Editing a nanobody against ribosomal protein bS6

The target was small ribosomal subunit protein bS6 from Bartonella quintana: MALYEHIFLARQDIAPQQVDELLSLYKSVIEAHGGKVGRVENWGLRPLAYRIRKNRKAYYVLINIDAPATAIAEVERQMHINEDILRYMTVRVEKHEKEKSAMFSRLDRNGHIGLDEERSRSSRRQREDVIEGVEL

The starting nanobody, numbered sequentially rather than by an antibody scheme, was: EVQLVESGGGLVQPGRSLTLSCAASGFTVGDYAMGWYRQAPGKQRELVAAILDGLTRYADSVKGRFTISRDNAKNSIYLQMNSLRPEDTALYYCARMPTTGYGSGYTVWGQGTQVTVSS

Backbone model:
């Protein structure tokens, strides 16, 4: 048993309800392998820093998981072949944060805001501001 | 010919900084989740830092001290390691993490670069 943070990105053209279905699917897989899902952060549809398979946005979901490594392996195997999943990443951690993820905490700055958000690329033609992926 | 080549390791004193580099070839780093792992003698390889798109994640033991970054123009990722401690001593590996699509269901590893933190 170990603690994980798992992030997946789902393609932009599915409905929010389909993201919830993906969450339910993977939660069931984790539970079937003796794991437990803790806090889930559904960040909704957000700009990507780089296009992935022609998507400029993706649904971002973070999941706290307490599970055997076999549960993680099976979730990743299923995500690998799921056409609605663009990317995923699992990080082993020593504890789950009780607050929002560090990404939300850093959202406010620096154009790594991929999250602050909605400063995506407003086509307002700002000069240097767009260099850093701070597309507003 | 997917390759990852790490560099920048070395011997440093506690409290100092070091920057690791990983040059990628055969693929575009921005298209994948990328990570730095480390393995100390007698221990399992562990994830240190990861970057997916604009999101970064860190092992608890390095939060606030290490920073992963990506430079798409050089097709490279970096690990800035500040306030180094003896327990950071390990062989550090660059990795392309698994994702969806052909030929991407496996982690791709570099050869590793040694970091030794000692007085």

All structures and binding changes described here were computed predictions, not measurements.

The first variant changed Thr99 to Ser and Thr100 to Gly in CDR3, and predicted binding moved upward from the starting design. Ser99 still lay against target Arg87. Gly100 gave up the threonine's packing on target His80 and Ile85, but hydrogen-bonded through its backbone to Arg53 and Leu86, while binder Gly101 gained backbone bonds to target Met79 and His80. Smaller side chains may have let the main chain settle closer. This became the template, the design on which further edits were made.

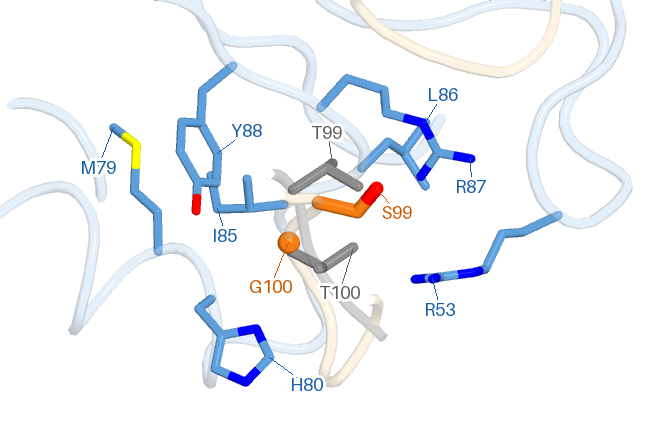
Thr99 to Ser and Thr100 to Gly near target Arg53, His80 and Leu86, with old side chains gray, new ones orange and target residues blue. The close-ups each come from a single predicted structure, whose polar contacts are dashed; the description keeps to bonds found in a majority of the models.

The mutant with Pro98 to Trp and Gly103 to Glu was expected to bind far less avidly than the template. Pro98 had grazed target Tyr88, and the Gly103 backbone had bonded to target His80. The new complex could not be placed reliably, so its contacts offered no explanation.

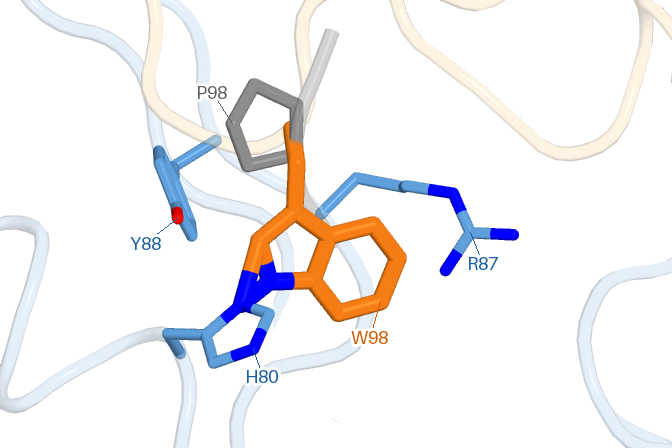
Pro98 to Trp, with target His80, Arg87 and Tyr88.

With Ala33 to Ile in CDR1 and Gly100 to Gln, affinity was predicted to decrease sharply. Ala33 had sat just against target residues 87 to 89, and Gly100 had bonded to target Arg53 and Leu86. Larger side chains may have crowded these spots, but no dependable pose emerged to confirm it.

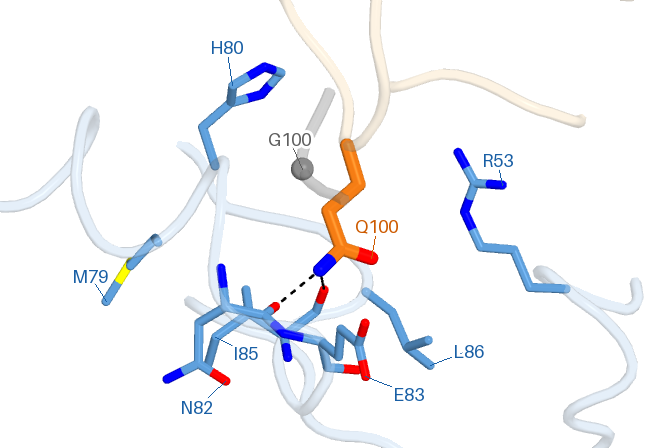
Gly100 to Gln near target Arg53, His80 and Leu86, with the old binder overlaid on the new pose.

Changing Pro98 to Ala and Ser99 to Ile seemed to diminish modelled affinity. Position 99 left target His80 and Arg87 for Tyr4, Ile72 and Thr90, and Ala98 only brushed target Glu76. The isoleucine found nonpolar company, but the binder shifted and CDR2 lost packing on target Leu48 and Met103, perhaps outweighing that gain.

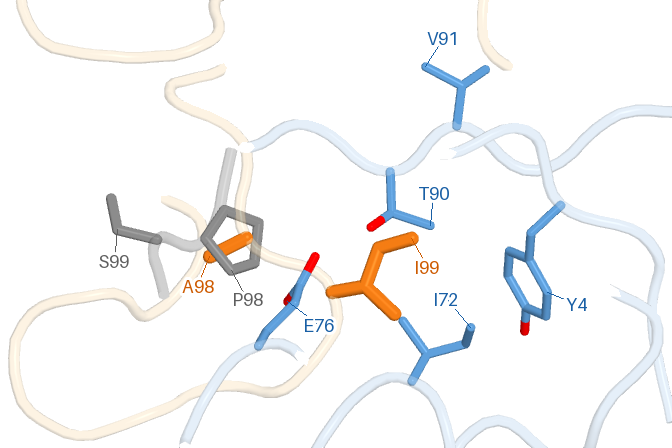
Pro98 to Ala and Ser99 to Ile near target Tyr4, Ile72 and Glu76, with the old binder overlaid on the new pose.

The computed affinity conferred by Arg57 to Tyr in CDR2 and Gly103 to Pro trailed that of the template. Arg57 had formed a salt bridge with target Glu5. In a shifted pose, the neutral tyrosine lay against target Val91, Met103 and Phe104 instead. Pro103 kept the backbone bond to target His80, making the lost charge pair the likelier cause, though the edits were not separated.

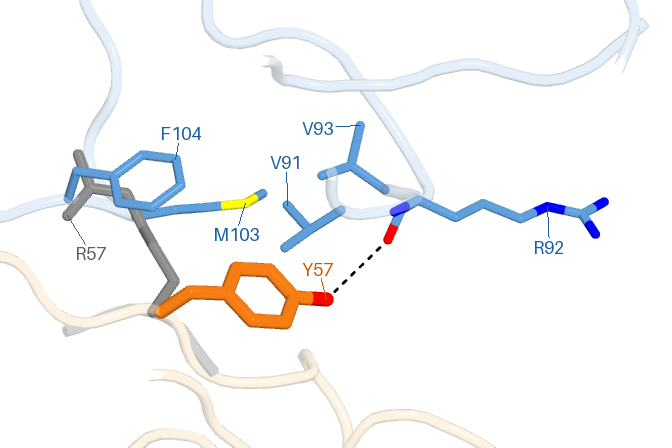
Arg57 to Tyr near target Val91, Met103 and Phe104, with the old binder overlaid on the new pose.

After Gly30 to Ile, Gly54 to Ala and Ser104 to Pro, one in each CDR, modelled binding moved upward. Ile30 rested on target Tyr50, which the glycine had hardly reached, and an aliphatic side chain suits such an aromatic surface. Ala54 came within grazing distance of target Ala49 and Leu107, while Pro104 had no consistent partner. The pose shifted, and all three edits may also have stiffened their loops. They were carried forward together as the new template.

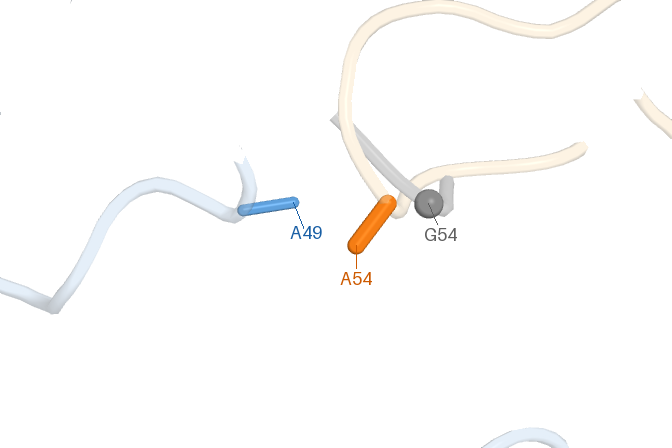
Gly54 to Ala, with target Ala49.

The variant combining Ala33 to Leu, Thr56 to Leu and Gly100 to Ser was predicted to bind much less avidly than the template. Ser100 hydrogen-bonded to the target backbone around His80, but Leu33 lost the alanine's packing on target Met89, and Leu56 in CDR2 merely skimmed target Arg106. The binder moved, and its Asp31 lost a salt bridge to target Arg87. The new hydrogen bonds apparently did not repay that disruption.

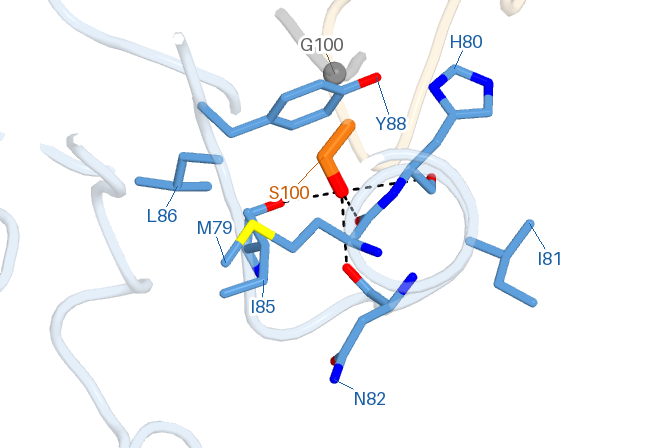
Gly100 to Ser, with target Met79, His80, Asn82 and Ile85.

With Tyr58 to Asp, Ser99 to Met and Gly101 to His, affinity was expected to decrease. Position 58 in CDR2 had no steady partner before or after. Met99 lay against target Arg87, and His101 reached target residues 81 to 83, where glycine had only brushed His80. The pose shifted, however, parting binder Asp31 from its salt bridge and Ala33 from target Met89, which may have mattered more.

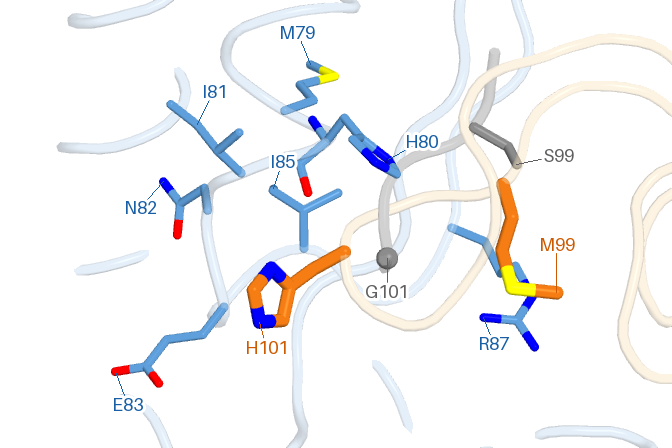
Ser99 to Met and Gly101 to His, with target His80, Glu83 and Arg87.

Changing Pro98 to Leu, Gly100 to Ala and Gly103 to Thr appeared to diminish predicted affinity greatly. Light touches and backbone bonds gave way to side-chain packing on target Glu76, Arg77, His80, Arg87 and Tyr88. Meanwhile, binder Ala50 and Met97 came off target Met89. A bulkier CDR3 seemed to gain its contacts at the expense of the fit on that strand.

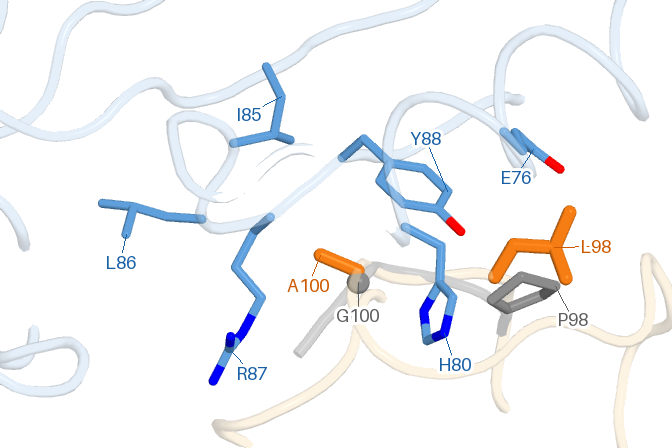
Pro98 to Leu and Gly100 to Ala, with target Glu76, Arg87 and Tyr88.

The modelled affinity conferred by Ile30 to Tyr and Ala54 to Glu fell short of the template's. Tyr30 still met target Tyr50. Glu54 formed a salt bridge with target Arg106 but also sat near the like-charged Asp116. That repulsion may have contributed, along with the loss of binder Asp31's salt bridge and of Ala33 and Ala50 packing on target Met89.

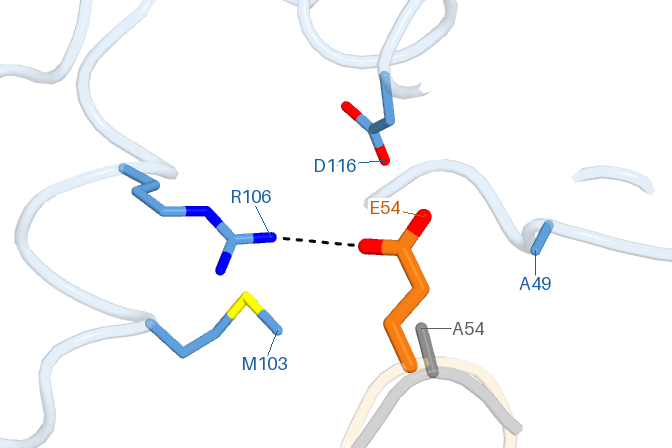
Ala54 to Glu, with target Ala49, Arg106 and Asp116.

Per the model, binding after Leu55 to Tyr in CDR2 and Gly103 to Gln moved upward. Leu55 had lain among target Ile7, Trp43, Tyr60 and Leu107. Tyrosine kept the first two, added Leu62, Met89 and Met103, and hydrogen-bonded to Glu5, fitting a greasy patch with a polar rim. Gln103 lost the glycine's bond to target His80 and found no stable replacement. Tyr55 was thus the more plausible contributor, though not tested alone, and both edits entered the template.

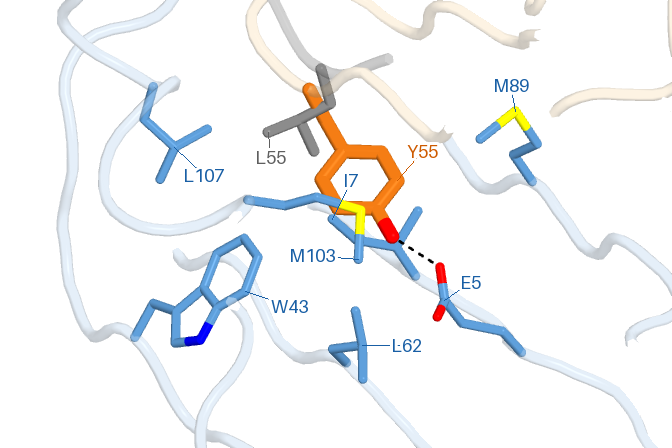
Leu55 to Tyr, with target Glu5, Ile7, Trp43 and Met89.

The Tyr55 to Met and Thr56 to Asp mutant was expected to bind far less avidly than this template. Methionine stayed on target Ile7 and Trp43 but lost the bond to Glu5. Position 56, previously scarcely engaged, now bonded to target Ser105. The pose changed and binder Asp31 lost its salt bridge, and either edit could have been responsible.

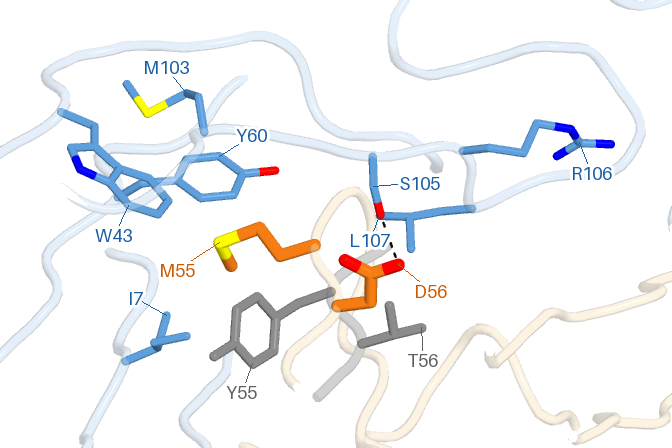
Tyr55 to Met and Thr56 to Asp, with target Ile7, Trp43 and Ser105.

The predicted affinity conferred by Tyr55 to Ile and Tyr102 to Arg roughly equalled that of the template, which was retained. In a shifted pose, Ile55 kept hydrophobic contact with target Ile7 and Met103 but lost the Glu5 bond. In CDR3, where Tyr102 had grazed target His80, Arg102 paired with target Glu83 while approaching the positive Arg53. Gains and losses may have cancelled.

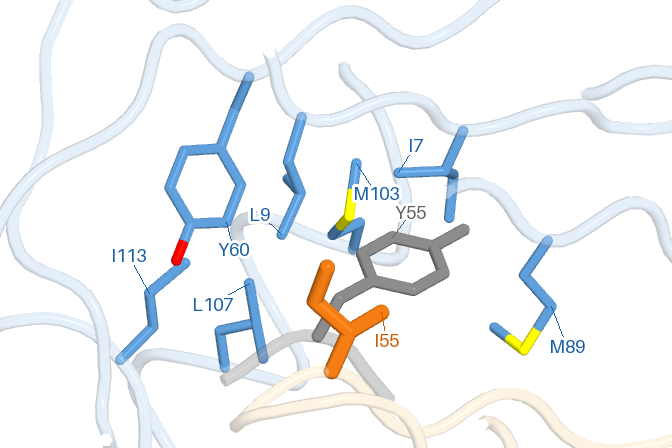
Tyr55 to Ile, with target Ile7, Tyr60, Met103 and Leu107.

With Asp53 to Ile, Tyr55 to Val and Gly100 to Ile, computed affinity decreased steeply. Asp53 in CDR2 had hydrogen-bonded to target Tyr60 and the backbone of Ala49 and Tyr50, which an isoleucine side chain cannot do. Val55 lost target Glu5 and Trp43, and Ile100 lay against target Tyr4, Ala69 and Ile72 as the binder shifted. Nonpolar packing was probably a poor substitute for directional bonds.

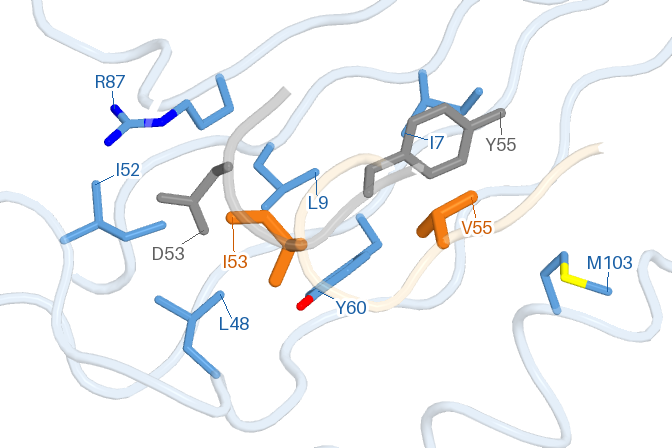
Asp53 to Ile and Tyr55 to Val, with target Ile7, Leu9, Ile52 and Tyr60.

Changing Ile30 to Gly and Tyr55 to Ile seemed to diminish modelled affinity severely. Gly30 no longer held target Tyr50, and binder Asp53 and Arg70 lost their contacts with it too. Ile55 touched target Ile7, Trp43 and Tyr60, without the Glu5 bond. Since Ile55 had been tolerated alongside Arg102, this suggested that Ile30 mattered, although the arginine might have masked a cost at position 55.

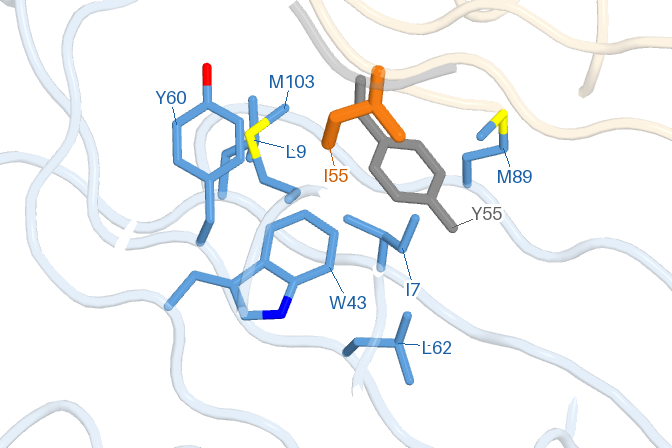
Tyr55 to Ile, with target Ile7, Trp43 and Tyr60.

The best design therefore carried Ile30, Ala54, Tyr55, Ser99, Gly100, Gln103 and Pro104. It was predicted to bind far better than the start, with a confidently modelled interface. Its sequence was: EVQLVESGGGLVQPGRSLTLSCAASGFTVIDYAMGWYRQAPGKQRELVAAILDAYTRYADSVKGRFTISRDNAKNSIYLQMNSLRPEDTALYYCARMPSGGYQPGYTVWGQGTQVTVSS

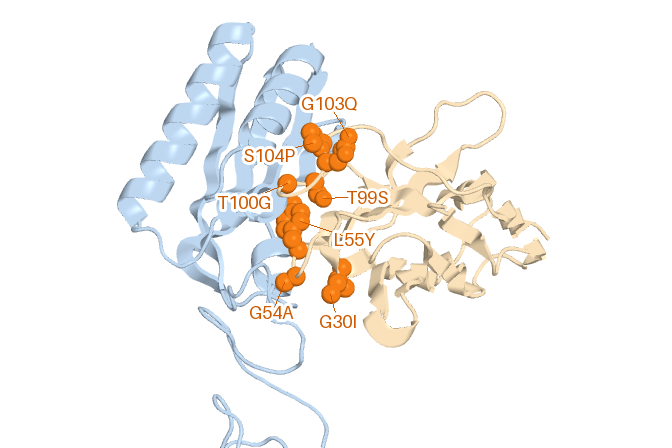
The final complex, with the target pale blue, the binder pale orange and side chains that differ from the start as orange spheres.

The predictions favored a binder seated on the target strand from Arg87 to Val91. Binder Ala33, Ala50, Leu52 and Met97 supplied a nonpolar surface for target Met89, and binder Asp31 paired with target Arg87. In CDR2, the favored side chains were a hydrogen-bonding Asp53, an aromatic Tyr55 with a polar tip, and a positive Arg57, the last two sharing target Glu5. A hydrophobic Ile30 covered target Tyr50, while framework Asp60 and Lys63 paired with target Lys95 and Glu97.

In CDR3, the predictions favored Pro98 followed by small residues, Ser99 and Gly100. Every variant that enlarged Ala33 or Gly100 fared far worse, though always alongside other edits. The predictions also argued against an acid at position 54 near target Asp116, and against added bulk that won new contacts while loosening the hold on target Arg87 and Met89.